The target is an antitoxin, or possibly one domain of it. Its site runs from an acidic stretch of helix, past exposed alanines and through a loop, to a tryptophan and leucines near the C-terminus.

Target sequence: MSDAVALSISDARTHLAAIIDRARSDHQPVYVARRGRRVAAVIDADDLDRLLELAEDMADIRAAEQARAEMQSTGETPIPWDEVKADLGLA

The starting design, an 87-residue minibinder: PSEEERIELIAEKAGEKVEELLKELGIEDPEEVRKKVERLTKFYLLGAEEGASRNFKKFLHNRLEPYIKDLDEETAKKIAKTIVAEI

Structure prediction before any mutation:
């Protein structure tokens, strides 16, 4: 993290094609900094898509686990799916 | 088929049926919601094959709300009903 390369905006603009090639080949983001603070990064598009999908999966898995955990904490057995269907008006 | 394969088939069908519902309702990006429904259904059923907790409908609503503009209670109930029909 603290060792990641960070370029000025000017350097990033001047060397954009090389920065994109580097991010794609090394699978490591190249950061852009302004006044010593990171403000943006160039990352391989497929790597970003994968990271976003993983984050969404983790959020959904945690939400499903939390929903199921309420049942364990109350000591209640599952509501059978046939009963859930009846409650929703499904025959 | 294995239990996981059965759950995946249920989830795929639930997603398909929700997509059809959303198209009928004129809701934007029904394919994105379909994919989300498939994942939510699969992840939930993998630990709840015998039944659901009381908060199952709340779980669905909370996870789907960001993907459906102006999701109201009536539409959320229709979606939940559509998903459960395939389980």
């Amino acid at each position: 993290m603290s060792d990641a390369v960070a370029l000025s905006i000017s350097d990033a603009r001047t060397h954009l094609a090389a920065i994109i090639d580097r991010a794609r080949s090394d699978h490591q983001p190249v950061y852009v900094a302004r006044r010593g603070r990171r403000v943006a990064a160039v990352i391989d598009a497929d790597d970003l898509d994968r990271l976003l999908e993983l984050a969404e999966d983790m959020a959904d898995i945690r939400a499903a686990e939390q929903a199921r955990a309420e049942m364990q904490s109350t000591g209640e057995t599952p509501i059978p799916w046939d009963e859930v269907k009846a409650d929703l008006g499904l025959a | 088929p294995s239990e996981e394969e059965r759950i995946e088939l249920i989830a795929e069908k639930a997603g398909e049926k929700v997509e059809e519902l959303l198209k009928e309702l004129g809701i934007e990006d029904p394919e994105e919601v379909r994919k989300k429904v498939e994942r939510l259904t699969k992840f939930y059923l993998l630990g709840a094959e015998e039944g659901a907790s009381r908060n199952f409908k709340k779980f669905l609503h909370n996870r789907l709300e960001p993907y459906i503009k102006d999701l109201d209670e009536e539409t959320a109930k229709k979606i939940a009903k559509t998903i459960v029909a395939e389980i």

All structures and outcomes here are computed, and none has been confirmed by experiment. Substitutions are always in the binder, and target residues are marked as such.

Where does I87Y stand against the starting design in predicted binding? I87, the binder's last residue, rests on target W81.

It falls behind. The variant cannot be placed reliably on the target, so the cause is uncertain, though tyrosine may be too bulky here.

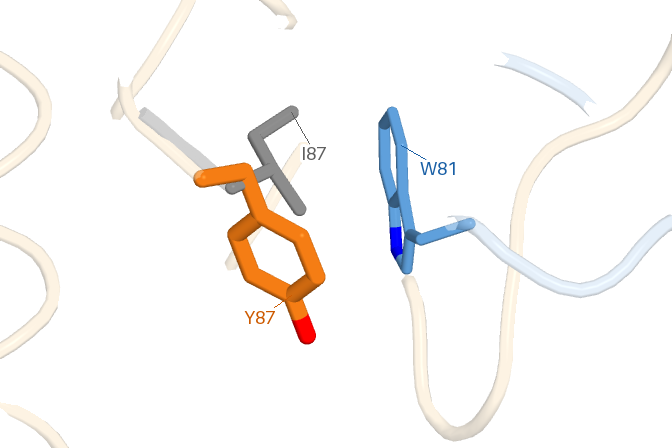
I87Y beside target W81, with the old side chain gray, the new one orange and target residues blue. In every panel, a dashed line is a polar contact in that particular model; the text counts only contacts that most of the models share.

What is E49F/N55V/F59W predicted to do to target engagement? Loop residue E49 grazes target W81. In helix 3, N55 hydrogen-bonds to target E70, and F59 covers target A63, A64 and A67.

Engagement probably weakens, and no dependable pose emerges. A lost hydrogen bond or an oversized ring could contribute, but the effects cannot be separated.

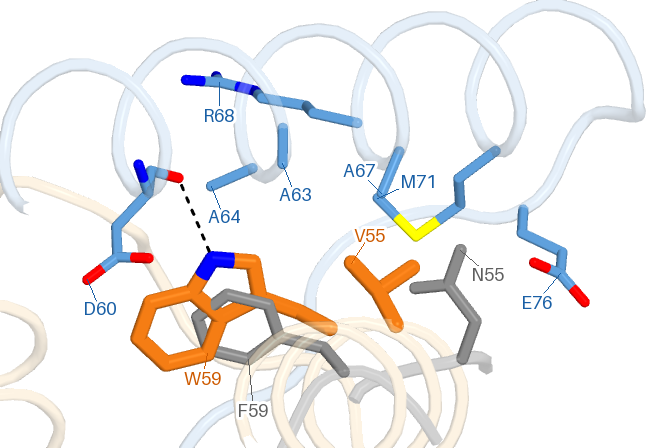
F59W and N55V, with target residues including A63, A64, A67 and M71.

Is predicted binding preserved with L40Y? L40, in helix 2, lies against target D60.

No, it is reduced. The modelled complex is uncertain, but a tyrosine ring may not fit where leucine does.

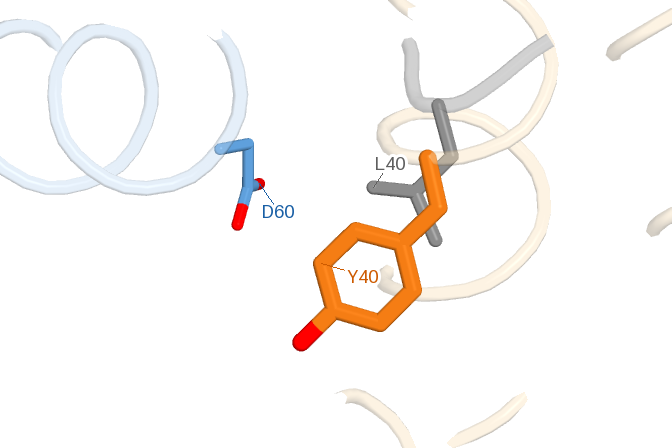
L40Y next to target D60.

Where does K36H/F43E stand against the running best? In helix 2, K36 forms salt bridges with target E56 and D60. F43 lies across target D57, D60 and I61, and its backbone hydrogen-bonds to target R68.

It is predicted to be far behind, with no convincing placement. Removing a positive charge and adding a negative one plausibly clashes with this acidic surface.

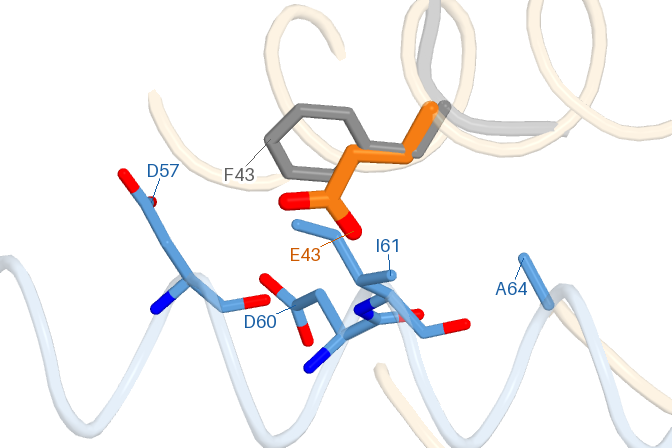
F43E overlaid on the earlier design's pose, with target D57, D60, I61 and A64.

What should F43Y/A85E do to engagement? F43 sits on the target's acidic helix, and A85, in helix 4, touches target L90.

The prediction shows little change, and the start remains the running best. Y43 still meets target D60 and I61, and E85 still touches target L90. Keeping an aromatic ring at 43 may preserve the packing that matters.

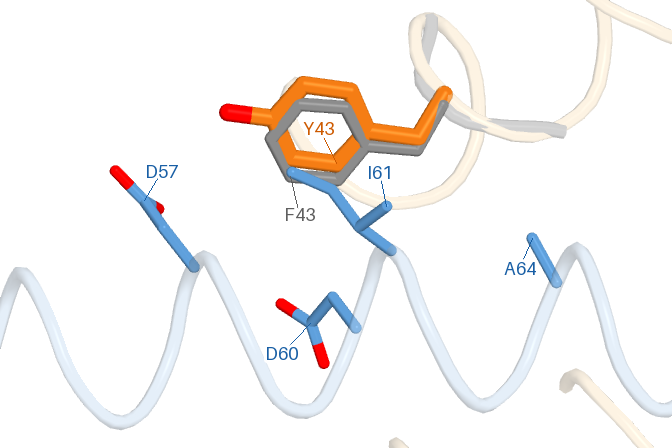
F43Y among target D57, D60, I61 and A64.

Does predicted binding survive E49M/F59G/I87V? E49 skims target W81, I87 leans on it, and F59 covers the target's alanines.

No, it drops sharply, leaving no trustworthy pose. Glycine strips away the ring and tends to destabilize helices, making F59G a plausible but unproven cause.

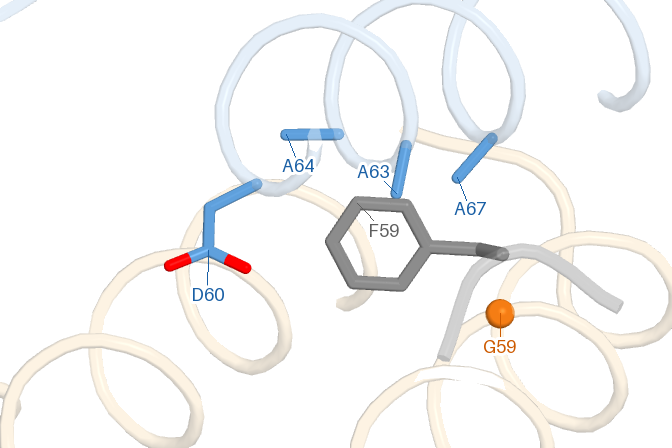
F59G opposite target D60, A63, A64 and A67.

How does R39K compare with the running best? R39, in helix 2, forms salt bridges with target E53 and D57.

It comes out ahead in predicted binding and becomes the running best. K39 keeps both bridges and also lies against target D57, so lysine may fit more snugly while supplying the same charge.

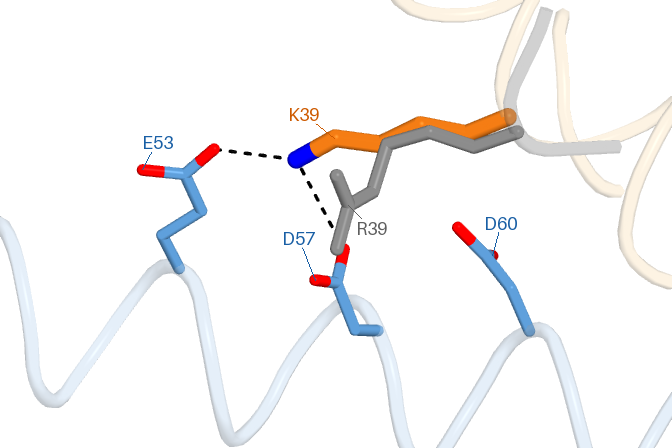
R39K with target E53, D57 and D60.

What is the expected effect of K81F/V84Q on engagement? In helix 4, K81 touches target L88 and L90, while binder V84 nestles against target V84, K85, L88 and L90.

Engagement is predicted to weaken. Neither new residue keeps a stable contact, and binder Y44 loses its packing on target W81. Polar glutamine may suit this largely nonpolar patch poorly, though it is not tested alone.

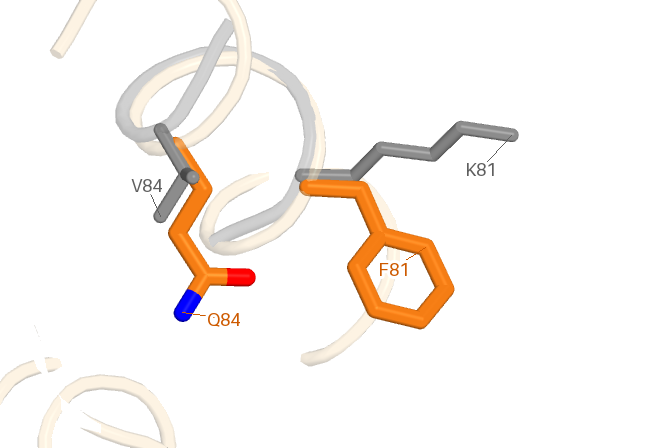
V84Q and K81F, with the old binder overlaid on the new pose and no target residue near enough to draw.

Is predicted binding maintained with K39R/A52F/Y67K? K39 pairs with target E53 and D57. Loop residue A52 touches target W81 and shares a backbone hydrogen bond with target I79, while Y67, in helix 3, hydrogen-bonds to target E56.

No, it declines. R39 and K67 both form salt bridges, but F52 only brushes the target, and binder A48 loses its hydrogen bond to target W81. Undoing R39K probably costs something, and a disturbed loop may add to that.

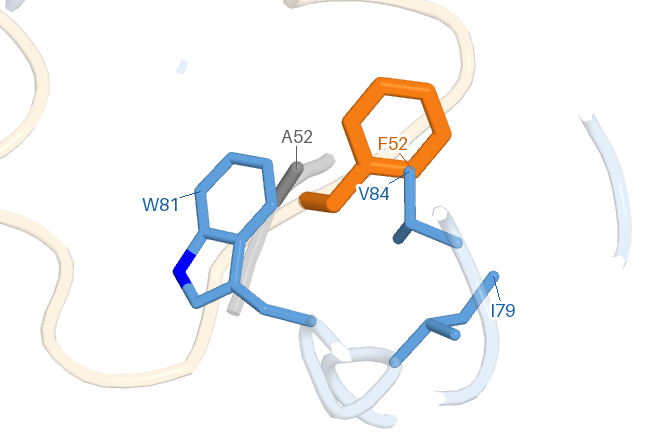
A52F near target I79, W81 and V84.

Where does K36M stand relative to the running best? K36 bridges target E56 and D60.

It is far behind in predicted binding, with no reliable pose. Methionine is similar in length but neutral, which suggests that the positive charge is what counts.

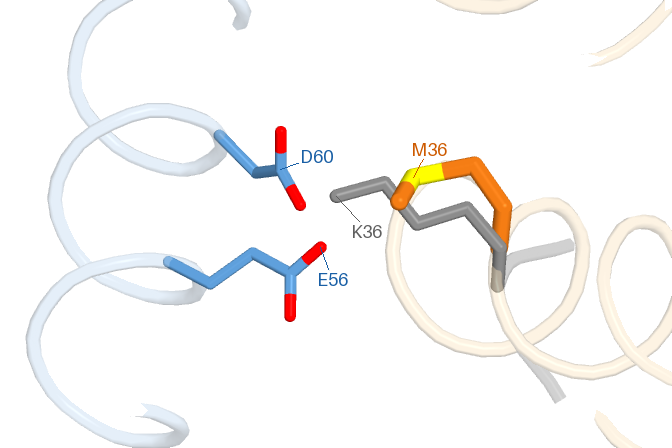
K36M facing target E56 and D60.

How is engagement expected to respond to L40M/F43L/S53A? L40 and F43 sit around target D60. S53, in helix 3, touches target M71 and hydrogen-bonds to the backbone of target A67.

It is predicted to be much weaker, and the binder's position is unresolved. Altered packing and a missing hydroxyl could both contribute.

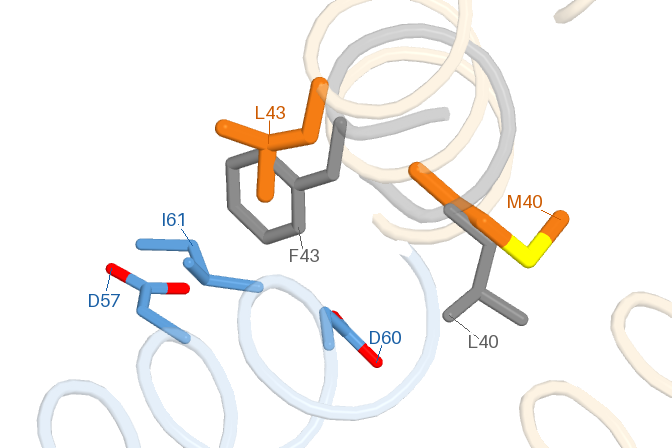
F43L and L40M with target D57, D60 and I61.

Is predicted binding preserved with A48G/K81E? The backbone of loop residue A48 hydrogen-bonds to target W81, and binder K81 rests on target L88 and L90.

It is preserved and improved, giving a new running best. G48 now hydrogen-bonds through its backbone to target R68, as does binder E50, and binder E49 pairs backbones with target W81. Binder A52 gives up its bond to target I79, and E81 hardly reaches target L90. Glycine's flexibility may let the loop settle better, although neither substitution is isolated.

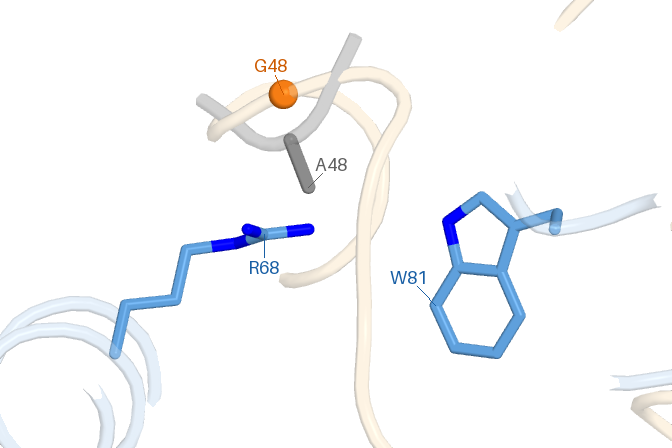
A48G with target R68 and W81.

Where does A52T/K58R/E81K place against the running best? A52 now touches target M71 and E76. K58, in helix 3, only grazes target E70, as E81 does target L90.

It moves ahead in predicted binding and is carried forward. T52 stays against target M71 and hydrogen-bonds to target E76, with which R58 forms a salt bridge. The restored K81 lies on target L90. The gain may come from the new partners for target E76, from renewed helix 4 packing, or from both.

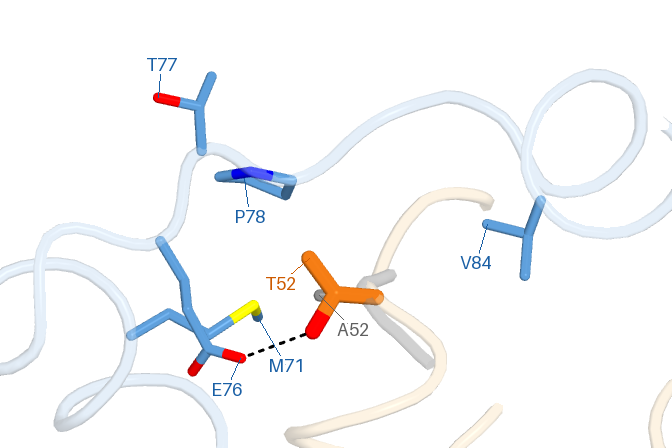
A52T amid target M71, E76, T77, P78 and V84.

What consequence is predicted for S53F/R54S/I83V? S53 now touches target L88, R54 in helix 3 skims target E76, and I83 in helix 4 has no lasting target contact.

Engagement is probably unchanged, so the running best stays. F53 keeps the contact with target L88 and S54 hydrogen-bonds to target E76, but binder K81 leaves target L90. Gains and losses may cancel.

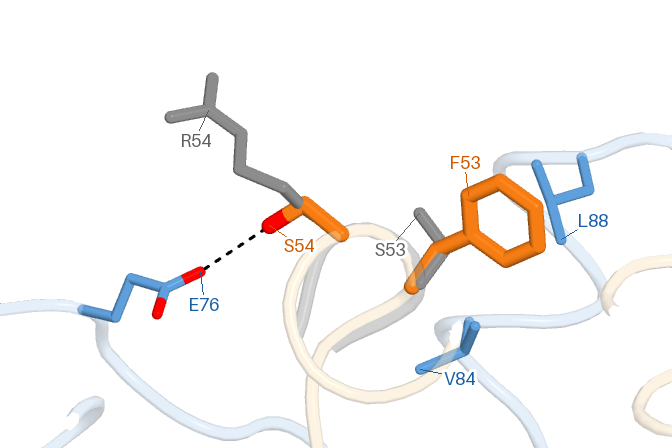
S53F and R54S with target E76, V84 and L88.

Does predicted binding hold with S53F alone? The serine lies against target L88.

Yes, it is essentially preserved, though the substitution is not kept. F53 meets the same leucine and binder N55 gains contact with target A67, while R58 and K81 part from target E76 and L90, respectively. The ring seems tolerated without net benefit.

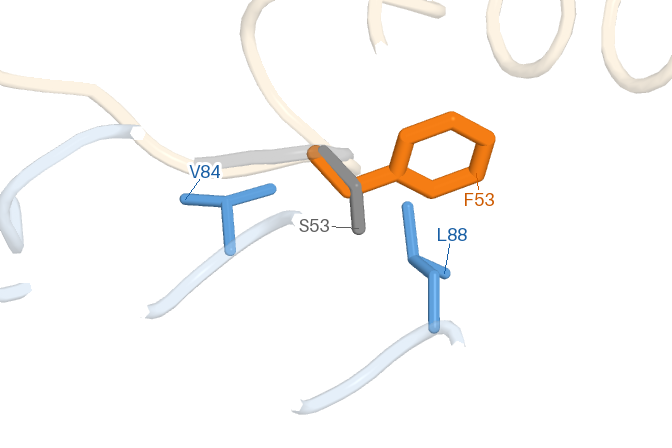
S53F beside target V84 and L88.

How does F43L rank against the running best? F43 spans target D57, D60 and I61.

It trails in predicted binding. L43 still touches target D60 and I61, but binder K39 loses its bridge to target E53 and its packing on target D57. Since tyrosine is tolerated in F43Y/A85E, a broad aromatic face may fit here better than a branched side chain.

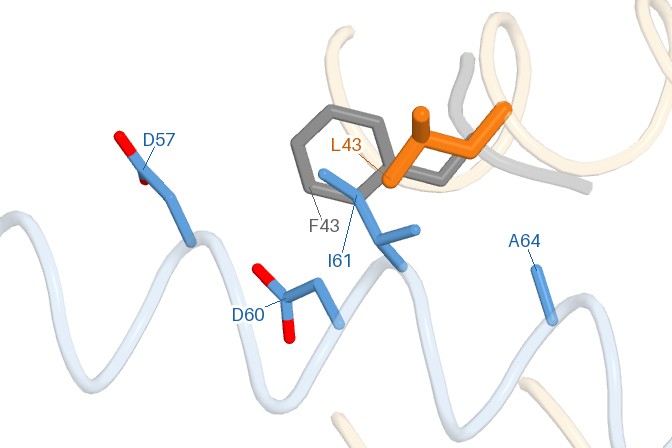
F43L against target D57, D60, I61 and A64.

What is K36V/F43L expected to do to engagement? K36 pairs with target E56 and D60, and F43 covers target D57, D60 and I61.

Predicted engagement is far weaker. V36 makes no consistent contact, L43 stays on target D60 and I61, and binder K39 trades target E53 for D60. The drop exceeds that of F43L alone, again pointing to the charge at 36.

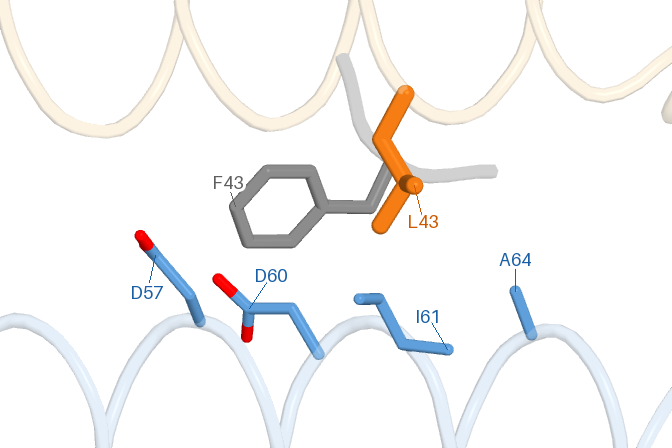
F43L in the double variant, with target D57, D60, I61 and A64.

The best design overall is R39K/A48G/A52T/K58R, which ranks far above the start in predicted binding and has a confidently modelled interface.

Its sequence: PSEEERIELIAEKAGEKVEELLKELGIEDPEEVRKKVEKLTKFYLLGGEEGTSRNFKRFLHNRLEPYIKDLDEETAKKIAKTIVAEI

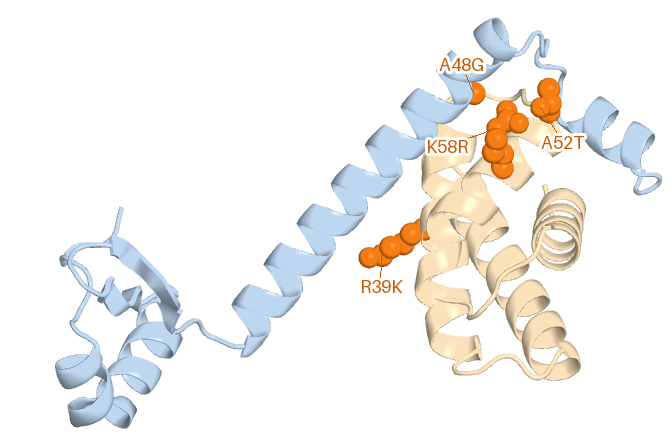
The final complex, with the target pale blue, the binder pale orange and side chains that differ from the start as orange spheres.

The predictions favor a binder that meets target E53, E56, D57 and D60 with lysines at 36 and 39, backed by leucine at 40 and an aromatic ring at 43. They favor a loop whose backbone can hydrogen-bond to target R68, I79 and W81, here with glycine at 48, and polar partners for target E76 such as T52 and R58. These loop and E76 features are tested only in combinations, as are binder F59 over the target's alanines and binder V84 against its C-terminal leucines.

The predictions argue most clearly against removing the charge at binder position 36. They also disfavor leucine at 43, and tyrosine in place of the aliphatic residues at 40 and 87. With less certainty, they warn against an acid at 43, glycine at 59 and a polar side chain at 84.